# A minibinder on the helices and loops of a DUF86 protein

The surface covered by this 63-residue minibinder belongs to a DUF86 domain-containing protein from Gammaproteobacteria. It consists of a helical patch rich in nonpolar side chains, bordered by lysines and by a loop carrying polar and acidic groups.

Target sequence: MDDTYIFSLREHLAGLKSELQGLTEITEERVLSRYEYRASERTLQVLIEACIGIAKHWCYALNKVAPADAYSAFEKLSQQGVESVNEVPWRKIIGMRNALVHDYLNIEPEIIRAVIKKATYSALFDFAESGLNQLEKIFNR

Starting binder sequence: MSYSKEEREIARRFLEAVLRGKAEELLPKIDPSSKVHQNVNALLAFPLDDEDFEKVLRRFINR

The binder's helix 3 runs from the target's Asp103, Asn106 and Glu108 across to its Lys92. The following binder loop lies against target Ile93, Met96, Ala114 and Val115, and helix 4 faces target Glu108, Glu110 and Lys118.

All structures and verdicts on binding here come from computation, with no experimental measurement behind them. Each design mutates one binder residue in the template, the best design so far, and is compared with that template.

## The end of helix 3 and the adjoining loop

Ala45→Arg is predicted to be highly damaging. In the starting template, this alanine in helix 3 fits against target Lys92 and Ile93. The mutant yields no reliable bound structure, so its contacts are unknown. A long, positive side chain probably suits neither the space left by a methyl group nor the neighbouring lysine.

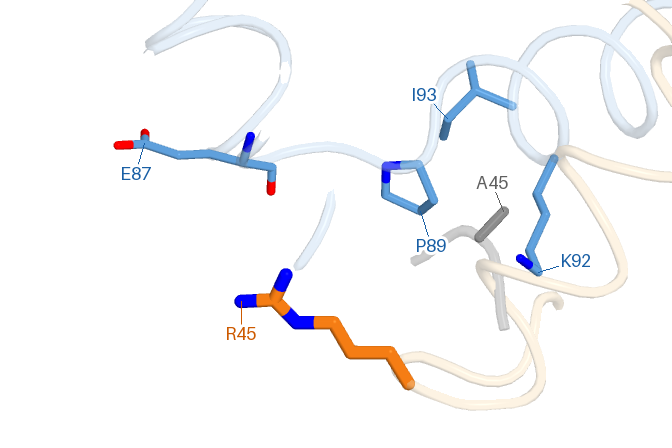
Ala45→Arg overlaid on the template's pose near target Lys92 and Ile93, with the old side chain gray, the new one orange and target residues blue. Throughout, dashed lines are the polar contacts of just the one model drawn; the discussion ignores those that don't recur across predictions.

Phe46→Met also scores far below the template. From the binder's loop, Phe46 touches target Ile93, Met96, Val115, Thr120, Tyr121 and Leu124, while its backbone hydrogen-bonds to Thr120. With methionine, the binder cannot be placed confidently. The replacement is still hydrophobic, but a flexible chain may fill this pocket less well than a broad, rigid ring.

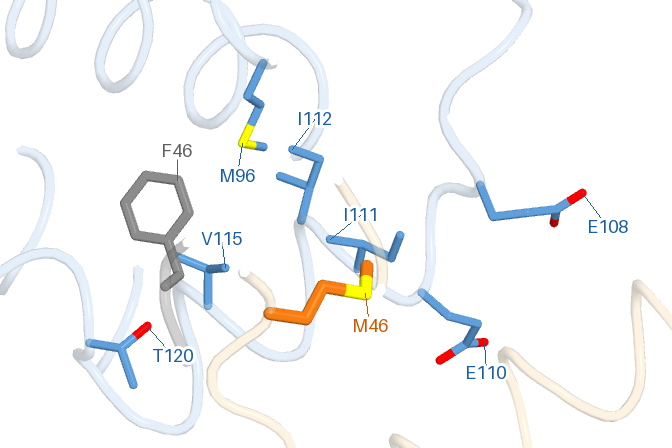
Phe46→Met overlaid on the template's pose, with target Met96, Ile111, Val115 and Thr120.

## Helix 4, helix 3 and helix 1

Lys55→Tyr is expected to hurt badly. This lysine in helix 4 lies along target Glu110 and forms a salt bridge with it, a pairing of opposite charges. Tyrosine cannot supply that charge, which may be why no dependable complex emerges.

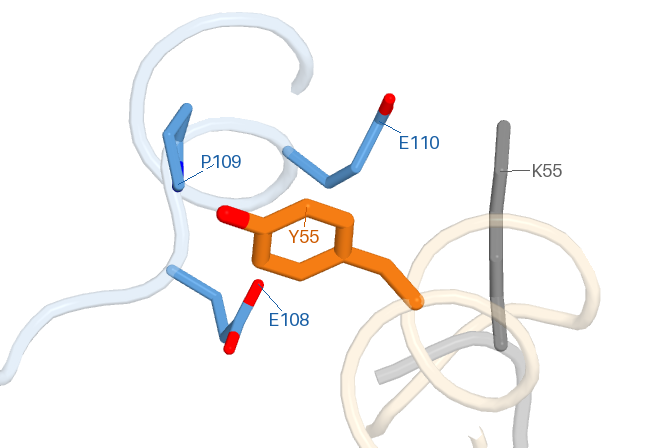
Lys55→Tyr overlaid on the template's pose beside target Glu108, Pro109 and Glu110.

Asn41→His makes a much poorer predicted binder. Asn41, in helix 3, rests on target Lys92 and hydrogen-bonds to its backbone. Histidine gives up both interactions and touches target Gly95 instead. Although the ring can form hydrogen bonds, it apparently lacks the geometry that lets the small amide make this one.

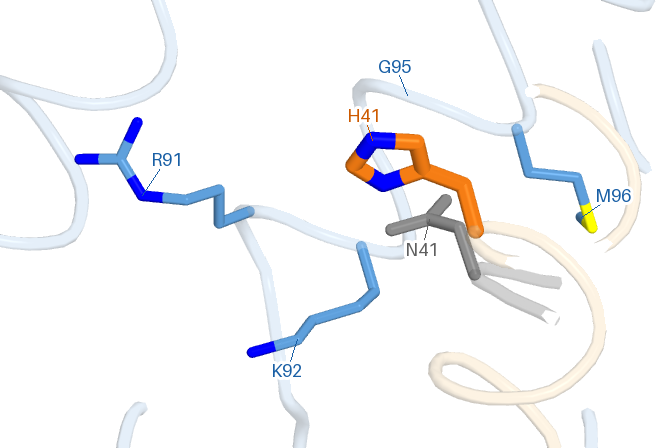
Asn41→His with target Arg91, Lys92, Gly95 and Met96.

Glu7→Asp is predicted to be advantageous. The mutation keeps the negative charge and shortens a side chain in helix 1 by one carbon. Neither residue makes lasting contact with the target, so the contacts do not explain the gain. This design becomes the template, and Asp7 is carried forward.

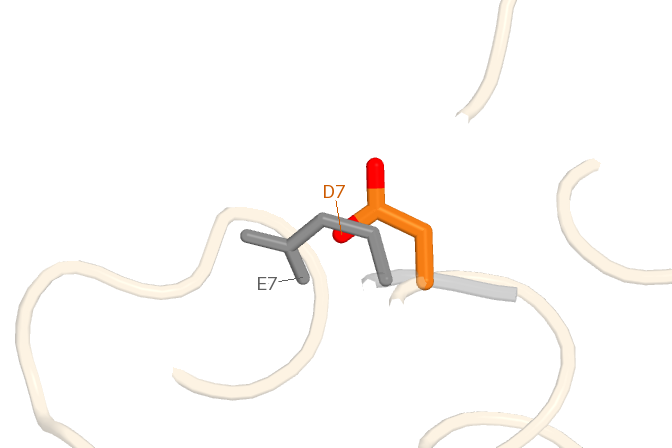
Glu7→Asp, with no target residue near enough to be drawn.

## The nonpolar pocket and the acidic edge

Phe46→Met, now in the Asp7 template, is again predicted to be very harmful. Phenylalanine has the same pocket contacts as before, from target Ile93 to Leu124, and methionine again leaves the binding mode unresolved. The agreement across two backgrounds suggests that hydrophobicity alone is not enough here.

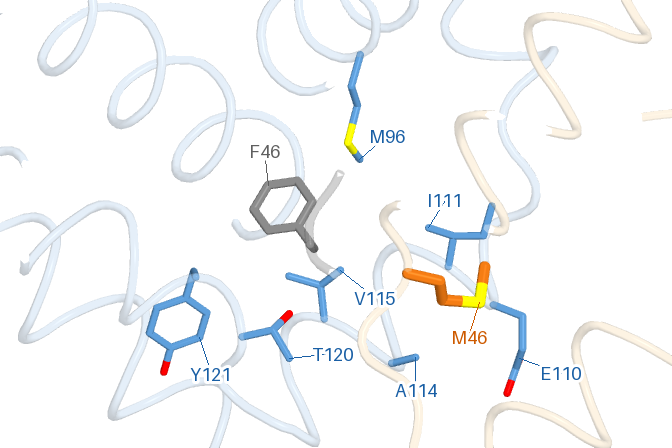
Phe46→Met overlaid on the Asp7 template's pose, with target Met96, Val115, Thr120 and Tyr121.

Gln38→Arg scores below the template. Gln38, in helix 3, hydrogen-bonds to target Asp103 and Asn106. Arginine might seem a natural partner for the aspartate, yet it settles against target Ala99 and Leu105 without those bonds. Target Asn106 also loses its contact with binder Lys35 and its backbone hydrogen bond with binder Asn39, and the bond from binder Phe46 to target Thr120 goes too. The longer side chain seems to unsettle a polar network.

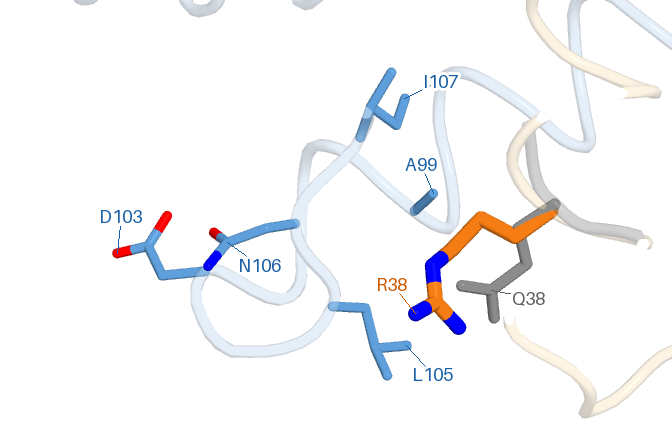
Gln38→Arg with target Ala99, Asp103, Leu105 and Asn106.

Lys55→Gly is predicted to be severely damaging. Glycine keeps neither the packing nor the salt bridge with target Glu110, and binder Glu24 stops packing against target Lys92. Glycine also tends to destabilize helices, but since tyrosine fares badly too, the missing charge pair is the simplest shared explanation.

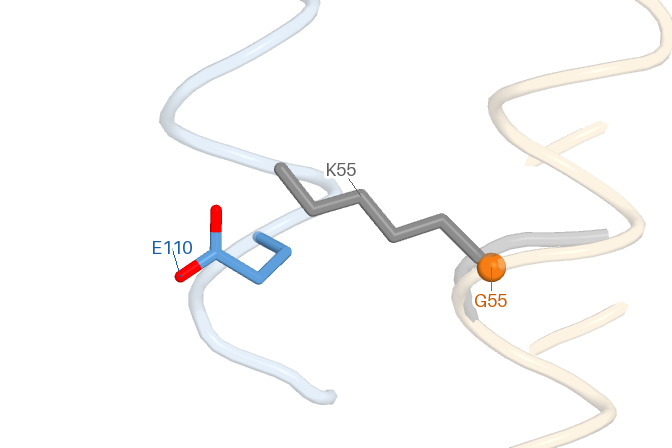
Lys55→Gly beside target Glu110.

Phe46→Val gives a far poorer predicted binder, with no trustworthy bound pose. Valine is short and branches close to the backbone, so it probably cannot span a pocket running from target Ile93 and Met96 to Tyr121 and Leu124. Together with methionine, it points to a need for the ring's size and shape.

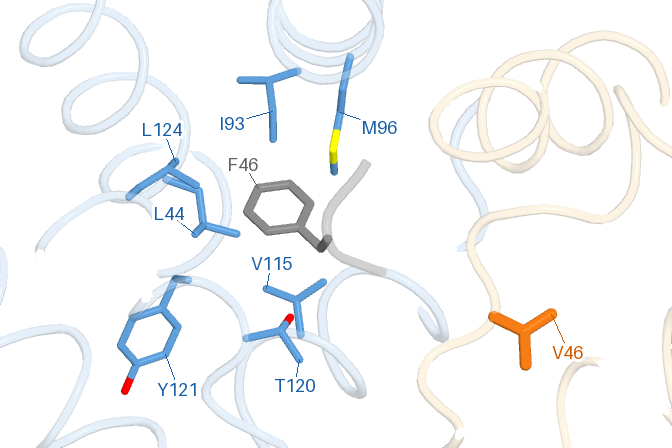
Phe46→Val overlaid on the template's pose, with target Ile93, Met96, Val115, Tyr121 and Leu124.

Phe60→Leu is expected to hurt substantially. Both side chains lie against target Glu108 from helix 4, so the local contact says little about why. Elsewhere, binder Pro47 gains a contact with target Thr120, while binder Phe46 loses its hydrogen bond to that residue. Binder Glu24 and Leu48 also lose their packing on target Lys92 and Ile111, respectively. The binder may be sitting slightly differently.

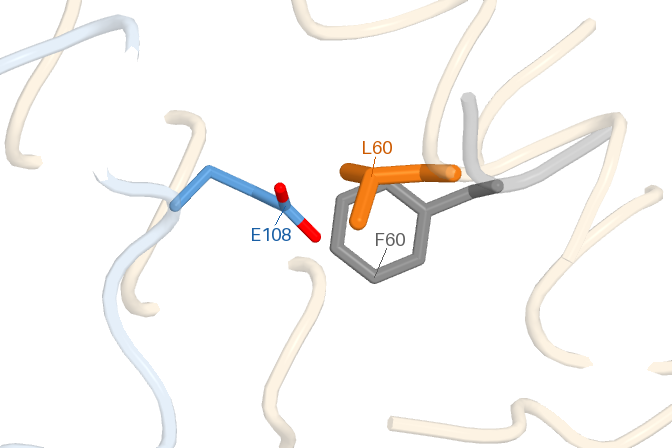
Phe60→Leu beside target Glu108.

## Helix 3 against the target's polar loop

Gln38→Tyr is predicted to be harmful. The ring lies against target Leu105, Asn106 and Ile107, and tyrosine hydrogen-bonds to the Asn106 backbone, but the bond to target Asp103 is gone. Binder Lys35 leaves target Asn106, and binder Phe46 loses its bond to target Thr120 and its contact with Leu124, while binder Pro47 now meets Thr120. The added packing apparently cannot repay these losses.

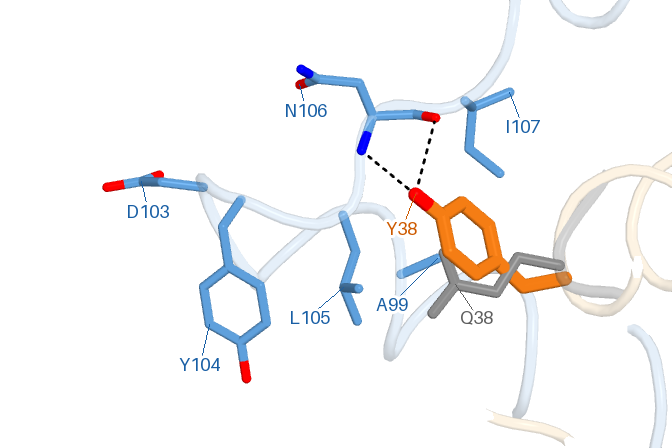
Gln38→Tyr with target Asp103, Leu105, Asn106 and Ile107.

Gln38→Asp scores well below the template, a larger drop than with arginine or tyrosine. Aspartate touches only target Ala99 and makes neither of glutamine's hydrogen bonds. It is shorter and brings a negative charge near target Asp103, which plausibly adds repulsion. Binder Pro47 again meets target Thr120, while the Phe46 bond to that threonine and the contact of binder Leu48 with target Ile111 disappear.

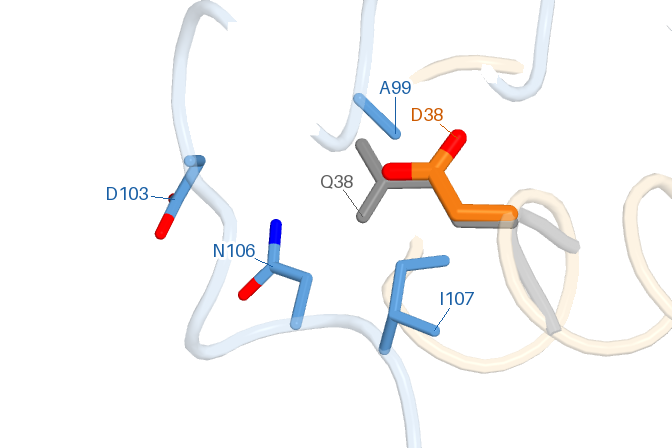
Gln38→Asp with target Ala99, Asp103, Asn106 and Ile107.

Asn39→Arg is predicted to do serious damage. Asn39 hydrogen-bonds to the target backbone at Asn106 and Glu108 and fits against Glu108 and Ile111. Arginine gives no convincing complex, despite the acidic residues nearby. Backbone bonds demand precise distances, and a much longer side chain is unlikely to fit where this compact amide does.

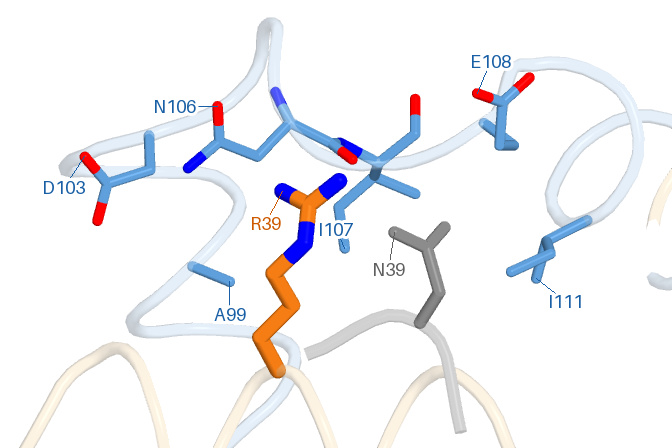
Asn39→Arg overlaid on the template's pose, with target Asn106, Ile107, Glu108 and Ile111.

Lys35→His makes a poorer predicted binder. The lysine lies against target Asn106, whereas histidine only grazes target Tyr104, and binder Leu48 loses touch with target Ile111. A long, flexible side chain may reach this edge of the interface more easily than a short one ending in a ring.

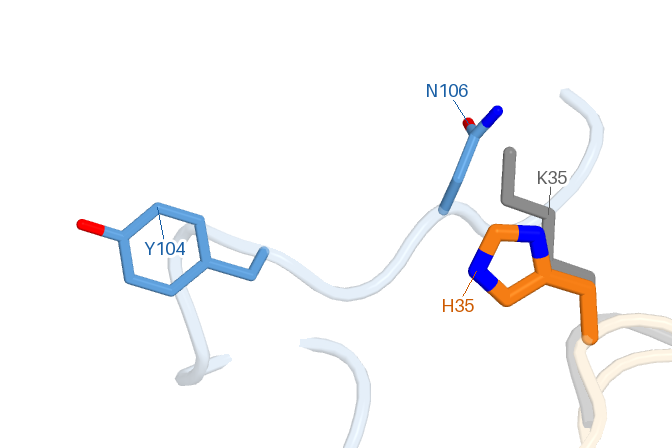
Lys35→His with target Tyr104 and Asn106.

## The nonpolar patch and the target's Lys92

Leu48→Asn is expected to be very harmful. In this template, the loop leucine covers target Ile111, Ala114 and Val115. With asparagine, the bound arrangement is too uncertain to interpret. The two residues are similar in size, so the likely problem is polarity: an amide gives up water here and finds no side chain among those three to bond with.

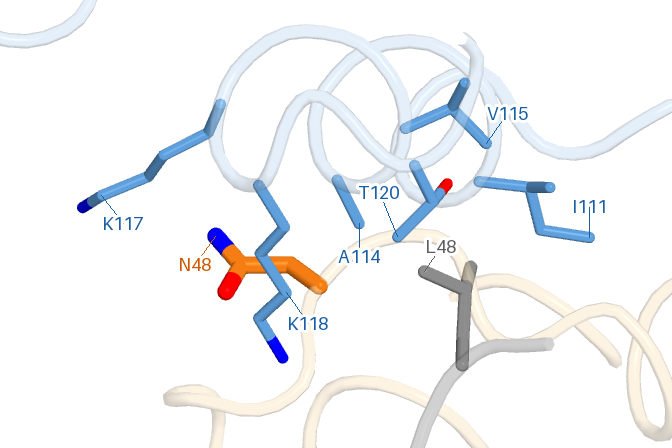
Leu48→Asn overlaid on the template's pose, with target Ile111, Ala114 and Val115.

Asn41→Glu is predicted to hurt, though less than histidine does. Glutamate still rests on target Lys92, but it forms no salt bridge and cannot donate a hydrogen bond to the backbone. Binder Arg59 gains packing on target Glu108, while binder Glu24 and Lys35 lose theirs on target Lys92 and Asn106, and the Phe46 bond to target Thr120 is lost. Both replacements for Asn41 forfeit its backbone bond, suggesting that this bond matters.

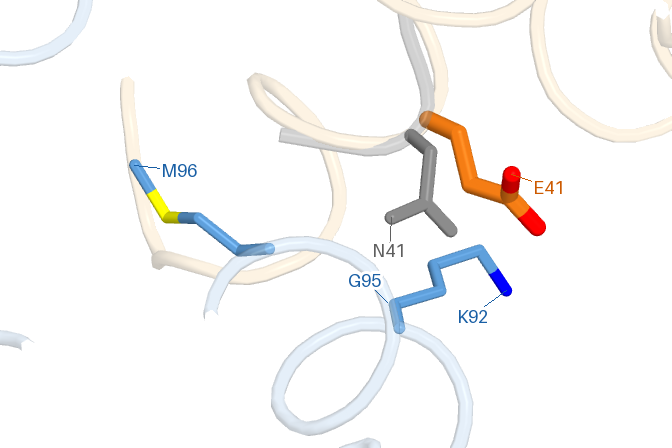
Asn41→Glu with target Lys92, Gly95 and Met96.

Glu24→Gln scores below the template. From helix 2, Glu24 packs against target Lys92 and forms a salt bridge with it. Glutamine, similar in shape but neutral, keeps only a hydrogen bond, so the charge probably contributes. In the binder's loop, Pro47 gains target Thr120, Phe46 loses its bond to that residue, and Leu48 loses target Ile111.

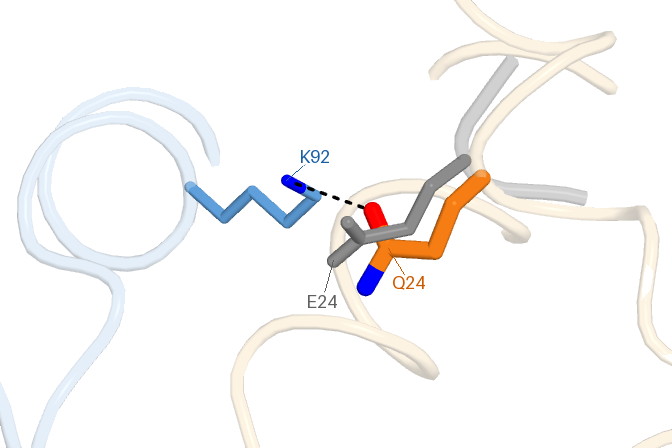
Glu24→Gln beside target Lys92.

## Around the target's Asp103 and Glu108

Gln38→Leu is predicted to be damaging. Leucine touches target Ala99, Asp103, Asn106 and Ile107, but its side chain cannot hydrogen-bond. Binder Phe46 again loses its bond to target Thr120, and binder Leu48 its contact with target Ile111. Every replacement for Gln38 gives up the paired bonds to Asp103 and Asn106, which appear to be worth more than extra packing.

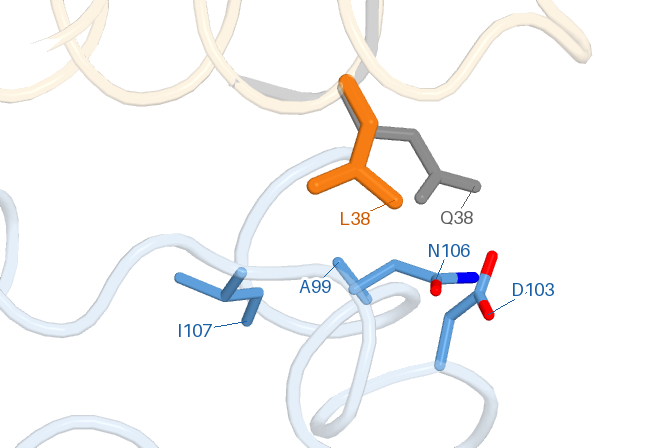
Gln38→Leu with target Ala99, Asp103, Asn106 and Ile107.

Phe60→Ile is expected to help, and it becomes the template. Phenylalanine lies against target Glu108, while isoleucine hardly reaches it, so the contacts do not account for the improvement. Leucine has the same mass and keeps that contact, yet scores far lower. Branching might affect how helix 4 sits, but that is speculation.

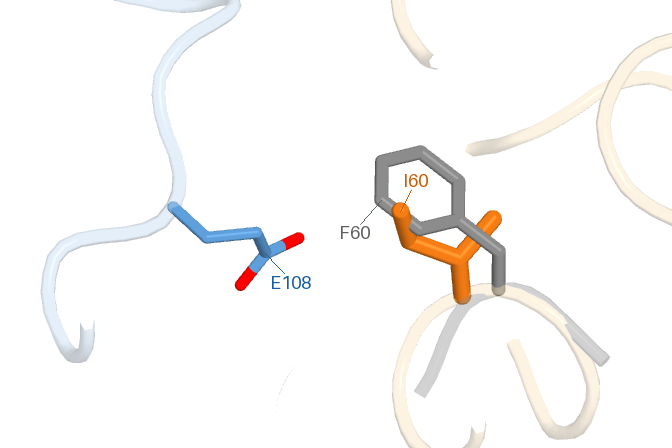
Phe60→Ile beside target Glu108.

## What this surface asks of a binder

The best design combines Glu7→Asp and Phe60→Ile. It scores far above the starting binder, and its interface is modelled with confidence.

Final binder sequence: MSYSKEDREIARRFLEAVLRGKAEELLPKIDPSSKVHQNVNALLAFPLDDEDFEKVLRRIINR

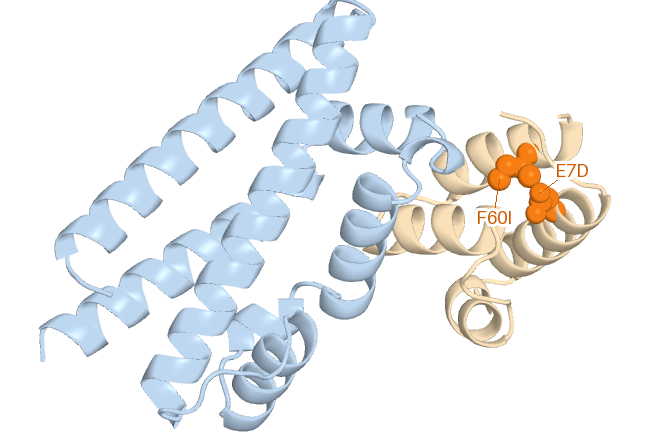
The final complex, with the target pale blue, the binder pale orange and the side chains of binder Asp7 and Ile60 as orange spheres.

The predictions favor a closely fitted nonpolar centre. Binder Phe46 supplies a ring for the pocket lined by target Ile93, Met96, Val115, Thr120, Tyr121 and Leu124. Binder Leu48 covers target Ile111, Ala114 and Val115, and small Ala45 fits beside target Lys92 and Ile93.

Around that centre, they favor neutral amides on helix 3: Gln38 for target Asp103 and Asn106, Asn39 for the backbone of the same loop, and Asn41 for the backbone of target Lys92. At the rim, they favor binder Glu24 opposite target Lys92, Lys55 opposite target Glu110, and Lys35 against target Asn106. The salt bridges from binder Asp49 and Asp52 to target Lys118, and from binder Arg59 to target Glu108, persist but are untested by mutation.

Binder Asp7 and Ile60 are preferred despite making little or no contact, for reasons that remain unclear. The predictions argue against leucine at position 60, shrinking the pocket residue, putting polar groups on the nonpolar patch, removing charge pairs, and trading a well-placed amide for more bulk or a seemingly complementary charge.